Nanobody design against a copper-binding protein

The target was a copper-binding protein from a Candidatus Rokubacteria bacterium.

Target sequence: MISLARLSGQAPDGPVTMKTSPTDVGIAGFAFGPTKLTIAPGQYVTWTNADDSPHQITLAQSQERSAVLLKGQSHTQAFATAGVYEYTCGLHPNMKGSVEVK

Starting nanobody, numbered sequentially along the chain: QVQLVESGGGLVQPGGSLRLSCAASGFTIREAWMYWVRQAPGKGPEWLSHMEAKKDTAKYTDSVKGRFTISRDNAKNTLYLQMNSLKPDDTAVYYCVALLLEPPYKEYWGQGTQVTVSS

All structures and changes in binding described here came from computational prediction, and none was measured.

Step 1. The replacements W33N+H50V were made in the starting nanobody, the first working design. In CDR1, W33 had packed against the target's D52, S53 and P54, while H50 in CDR2 lay against the target's F30. The pair was predicted to diminish binding greatly, and the variant could not be placed reliably on the target. Removing two rings probably cost packing surface, although their separate effects could not be told apart.

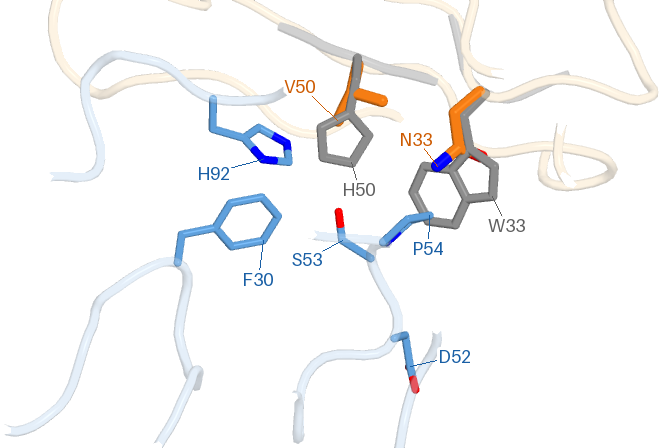
W33N+H50V is laid onto the earlier pose, with old side chains in gray, new ones in orange and target residues F30, D52, S53, P54 and H92 in blue. Throughout, dashed lines are the polar contacts of just the one model drawn; only those that persist from model to model count as bonds in the text.

Step 2. W33Y changed only the tryptophan that covered target residues D52, S53 and P54. Although the side chain remained aromatic, the replacement was predicted to diminish binding sharply. No dependable pose emerged. Tyrosine has one ring and a hydroxyl where tryptophan has two fused rings, which suggested that this patch needed the breadth or shape of the indole.

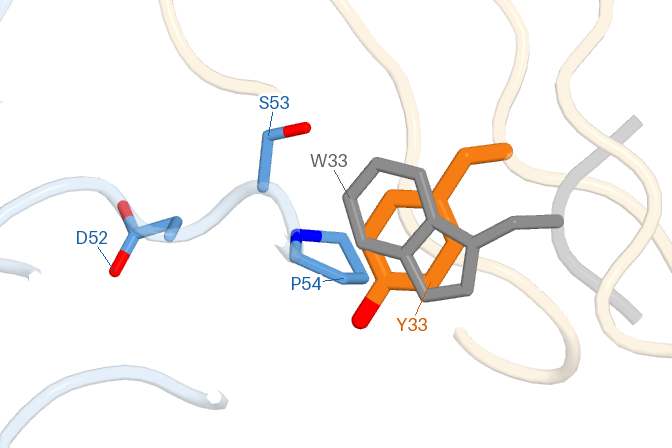
W33Y is shown beside target residues D52, S53 and P54.

Step 3. P104E put an acidic side chain in CDR3, in place of a proline that had no consistent contact with the target. The prediction was for diminished binding, with the pose left uncertain. Contacts did not explain this result. Proline restricts the backbone, so it may have helped hold the loop in a useful shape.

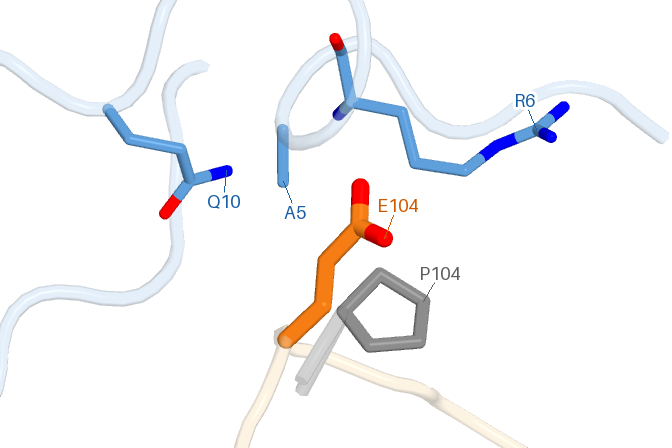
P104E is laid onto the earlier pose near target residues A5, R6 and Q10.

Step 4. L101R replaced a CDR3 leucine that only grazed the target's L70. It was predicted to diminish binding, and no trustworthy complex was obtained. A long, charged arginine may have been a poor neighbour for the nonpolar L70, but so light an original contact left the cause unclear.

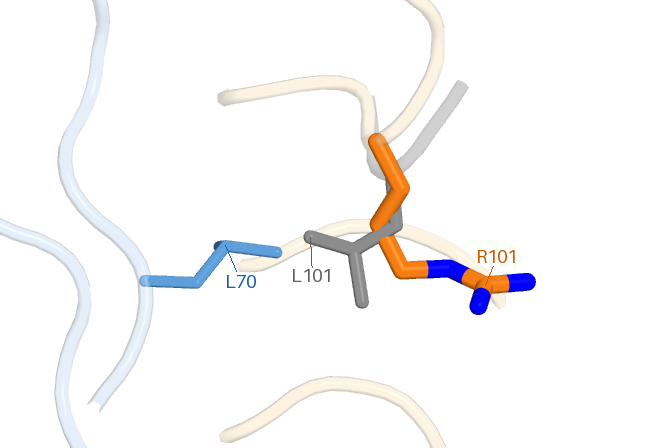
L101R is laid onto the earlier pose next to the target's L70.

Step 5. P104N exchanged the CDR3 proline, which made no lasting target contact, for a small neutral amide. This too was predicted to diminish binding and left the placement unresolved. Since a charged and an uncharged residue had fared alike, loss of proline's backbone constraint was a likelier explanation than charge.

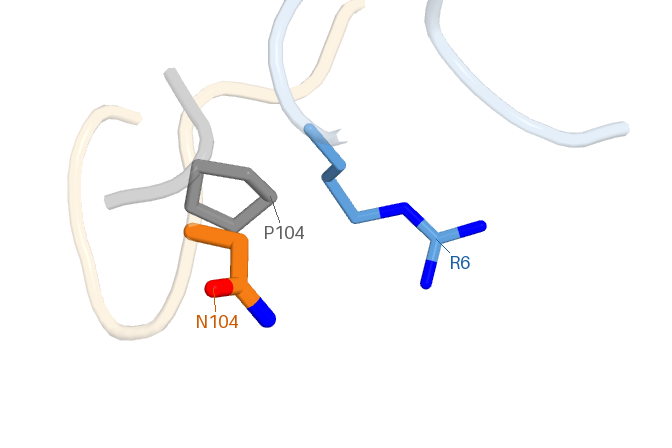
P104N is laid onto the earlier pose near the target's R6.

Step 6. Y105L substituted leucine for a CDR3 tyrosine that rested on the target's V68 and L70. The replacement was predicted to boost binding, and the variant became the working design. L105 only brushed V68 and no longer packed against L70, so added contact did not account for the gain. A smaller aliphatic side chain may have let the loop settle more easily beside these nonpolar residues.

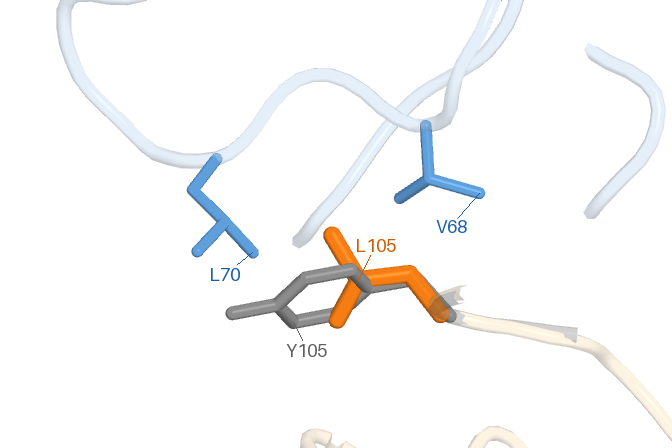
Y105L is shown with target residues V68 and L70.

Step 7. L99F+L101P altered two CDR3 leucines. L99 had packed against the target's P54 and V68, and L101 had lightly touched its L70. Together they were predicted to diminish binding severely, and no reliable pose was found. Phenylalanine might have crowded the space between P54 and V68, or proline might have distorted the loop, but neither was tested alone.

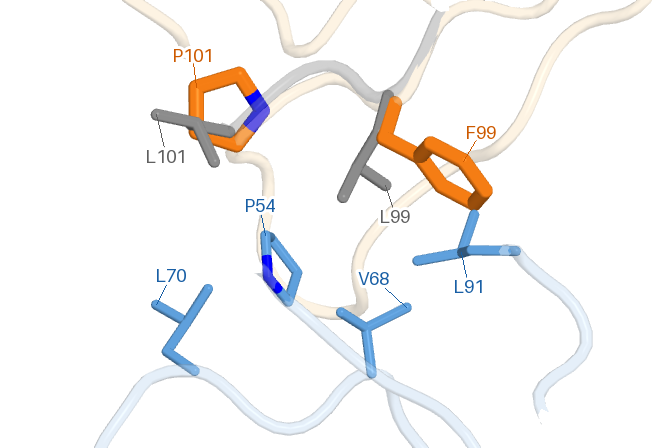
L99F+L101P is laid onto the earlier pose among target residues P54, V68, L70 and L91.

Step 8. Y35K replaced the CDR1 tyrosine that lay against the target's L91 and H92. Predicted binding was greatly diminished, and the variant had no well-defined position on the target. Lysine lacks a flat ring to pack with, and it probably brought a charge into a sheltered part of the interface, where giving up water is costly.

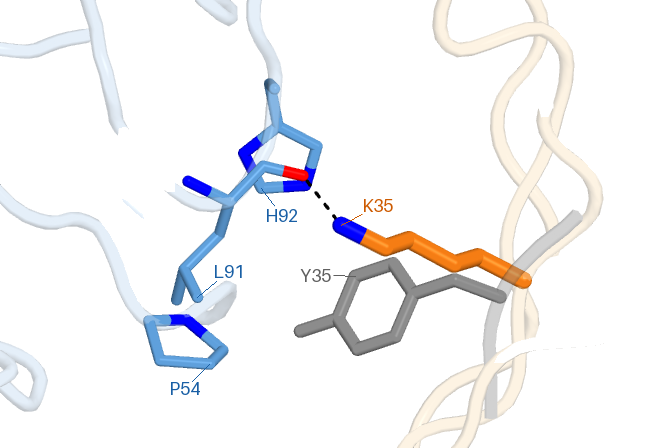
Y35K is shown with target residues P54, L91 and H92.

Step 9. Y35D+H50Y changed both the tyrosine on the target's L91 and H92 and the histidine on its F30. The combination was predicted to diminish binding heavily and yielded no credible pose. A short carboxylate seemed ill suited to packing on L91, and tyrosine may have been too bulky at position 50. Either could have been responsible.

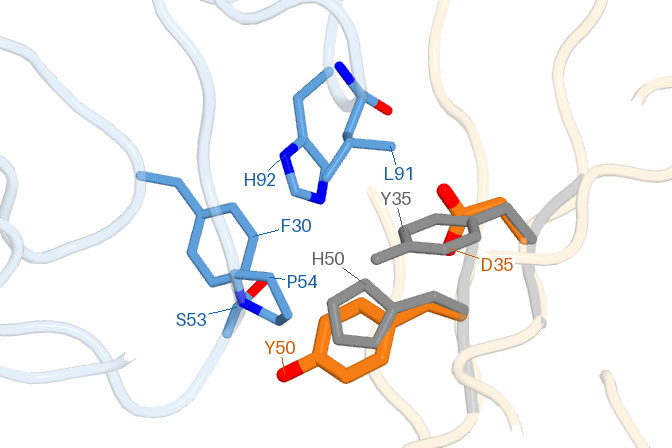
Y35D+H50Y is laid onto the earlier pose with target residues F30, S53, P54, L91 and H92.

Step 10. H50Q+E107D replaced the histidine against the target's F30 and a CDR3 glutamate that formed a salt bridge with the target's R65 and packed on its L91. This pair was predicted to boost binding, and both replacements entered the working design. Q50 stayed against F30 and added hydrogen bonds to the target's S53 and H92, while the shorter D107 kept both of the glutamate's contacts. Elsewhere in the nanobody, W47 gained packing on F30 and Y35 lost its packing on H92. An amide can both donate and accept hydrogen bonds, so the new bonds offered a plausible reason, but the gain could be credited only to the pair.

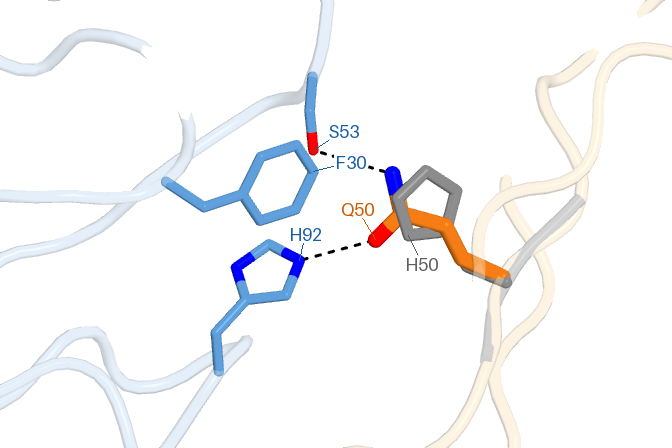
H50Q is shown with target residues F30, S53 and H92.

Step 11. Y35R+L99F replaced Y35, by then in only light contact with the target's P54, L91 and H92, along with L99, which packed on its P54 and V68. The two were predicted to diminish binding drastically, with no convincing pose. A buried charge at position 35 would echo step 8, and crowding at position 99 would echo step 7, but the effects could not be separated.

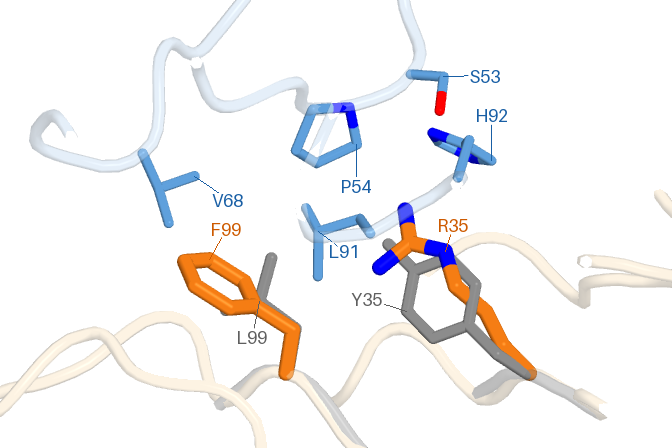
Y35R+L99F is laid onto the earlier pose with target residues S53, P54, V68, L91 and H92.

Step 12. W33I put a branched aliphatic side chain where tryptophan had packed on the target's D52, S53 and P54. Binding was predicted to diminish steeply, and the nanobody could not be positioned with confidence. Taken with W33Y, this suggested that neither hydrophobicity nor a smaller ring could stand in for the broad indole face.

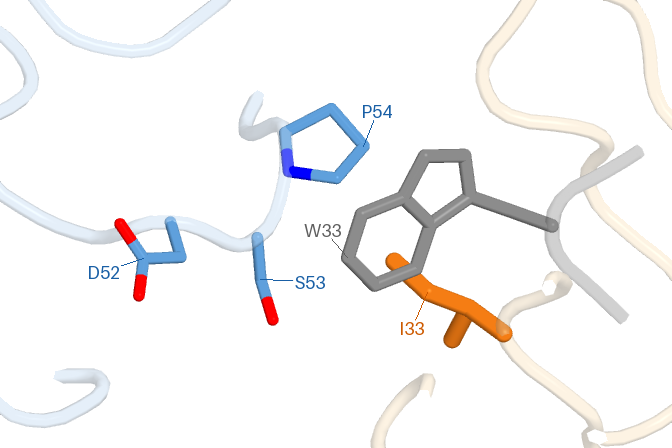
W33I is shown beside target residues D52, S53 and P54.

Step 13. Q50D replaced the glutamine that packed on the target's F30 and hydrogen-bonded to its S53 and H92. This single replacement was predicted to diminish binding greatly. D50 kept the bond to H92 but lost the contacts with F30 and S53, and the return of the nanobody's Y35 to packing on H92 did not compensate. Aspartate was probably too short to span the site, and its charge may have been unwelcome beside F30.

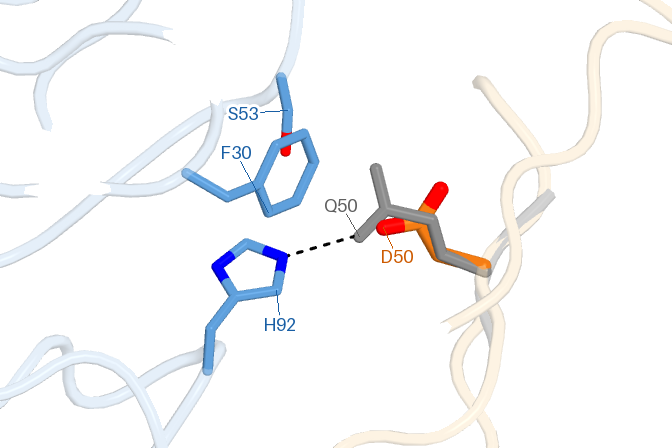
Q50D is shown with target residues F30, S53 and H92.

Step 14. W33L+L105K changed the tryptophan on the target's D52, S53 and P54 and the leucine that now packed on its V68. The variant was predicted to diminish binding. It adopted a different pose, in which L33 just grazed the target's N94 and K105 lay against its F30. Losing the indole, placing a charge beside V68, or both may have dislodged the original arrangement, so the new contacts said little about what either position needed.

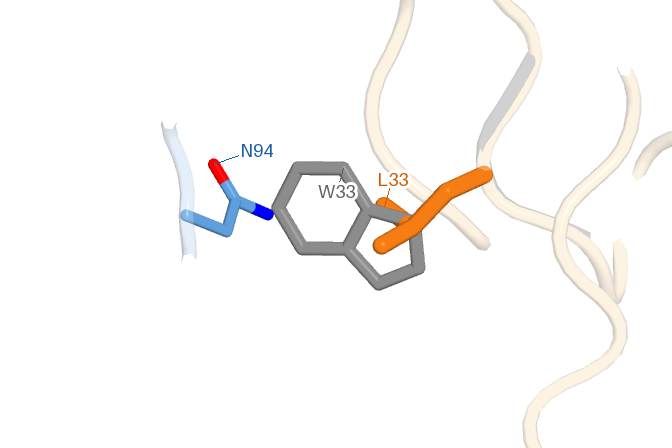
W33L is shown near the target's N94, with the old binder laid onto the new pose.

Step 15. L105I exchanged the leucine on the target's V68 for its isomer. The replacement was predicted to boost binding and was carried into the working design. I105 also packed on V68, so the contacts alone did not explain the difference. Isoleucine branches closer to the backbone, which may have steadied the loop or given a closer fit to the valine.

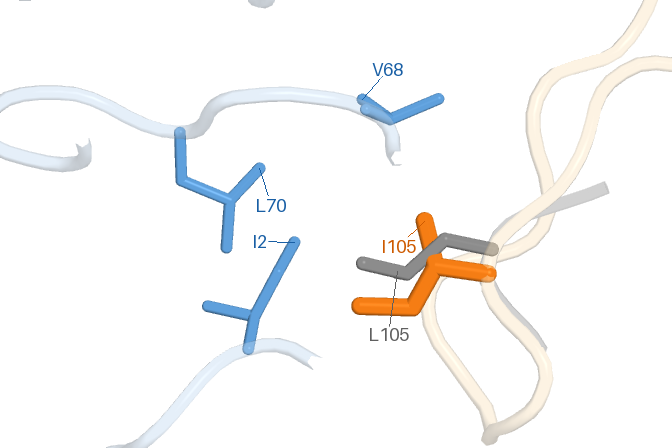
L105I is shown with target residues I2, V68 and L70.

Step 16. K59M+D107Y replaced a CDR2 lysine that packed on the target's F30 and the aspartate that paired with its R65 and lay against its L91. A large drop in binding was predicted, and the pose was uncertain. Tyrosine could not preserve the salt bridge and was much bulkier than aspartate. That was a plausible cause, although a contribution from K59M could not be excluded.

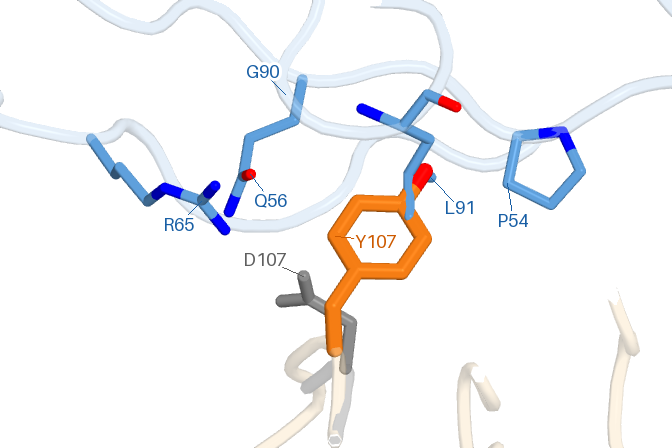
D107Y is laid onto the earlier pose with target residues P54, Q56, R65, G90 and L91.

Step 17. E102T replaced a CDR3 glutamate that had no regular contact with the target. It was predicted to leave binding essentially unchanged, and the working design kept E102. T102 made no persistent contact either. This side chain probably faced solvent, where its length and charge mattered little.

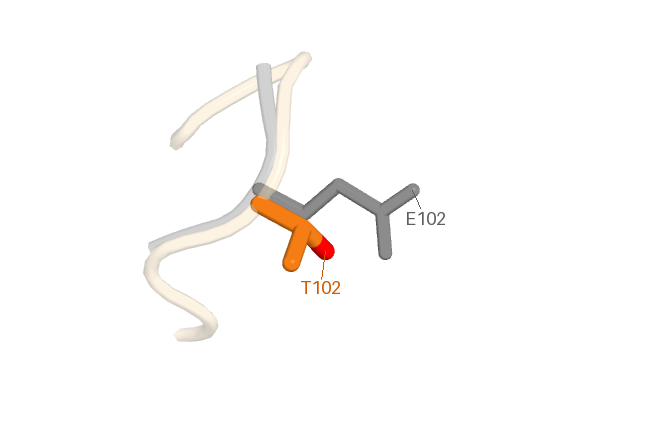
E102T is shown with no target residue close enough to be drawn.

Step 18. Q50L+L99W replaced the glutamine that contacted the target's F30, S53 and H92 and the leucine that packed on its P54 and V68. The pair was predicted to diminish binding strongly, and no reliable complex emerged. A leucine side chain could not make the hydrogen bonds of Q50, and tryptophan may have overfilled the space at position 99. Their individual shares remained unknown.

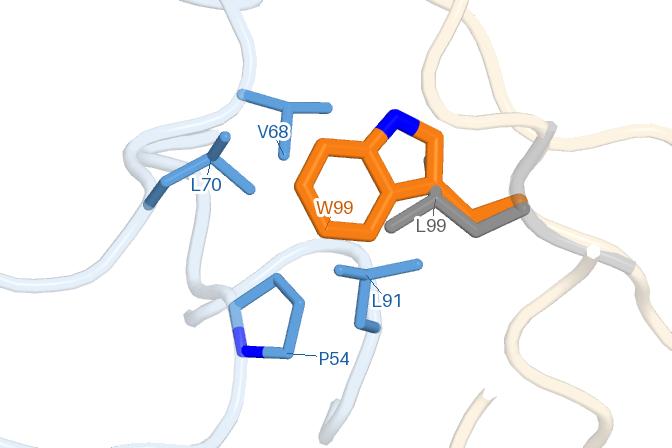
L99W is laid onto the earlier pose with target residues P54, V68, L70 and L91.

The best design was the one reached in step 15, which differed from the start by H50Q+Y105I+E107D. It was predicted to bind far better than the starting nanobody, and its modelled interface was of moderate confidence.

Final sequence: QVQLVESGGGLVQPGGSLRLSCAASGFTIREAWMYWVRQAPGKGPEWLSQMEAKKDTAKYTDSVKGRFTISRDNAKNTLYLQMNSLKPDDTAVYYCVALLLEPPIKDYWGQGTQVTVSS

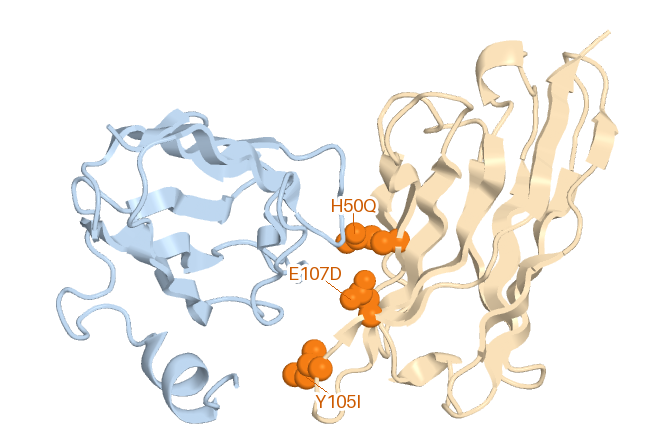
The final complex is shown with the target in pale blue, the binder in pale orange and the side chains that differ from the start as orange spheres.

On this loop-built target site, the predictions favored a broad tryptophan at binder position 33, over the target's S53 and P54, and tyrosine at 35, against its L91. At 50 they favored a neutral amide long enough to touch the target's F30 while hydrogen-bonding to its S53 and H92. The target's V68 was best served by medium-sized aliphatic side chains, L99 and I105. An acid at 107 kept the salt bridge to the target's R65, although aspartate's advantage over glutamate was never isolated. The binder's K59 and framework W47 also packed on F30. W47 further lay against the target's H92 and made a backbone hydrogen bond with its N94, and framework P45 rested on the target's P93, but neither framework residue was varied.

The predictions argued against smaller residues at binder position 33, lysine at 35, aspartate at 50, arginine at 101 and replacing P104, even though that proline made no steady target contact. Other charged residues at 35, aromatic residues at 99 and loss of the acid at 107 also looked unfavorable, but appeared only in paired replacements.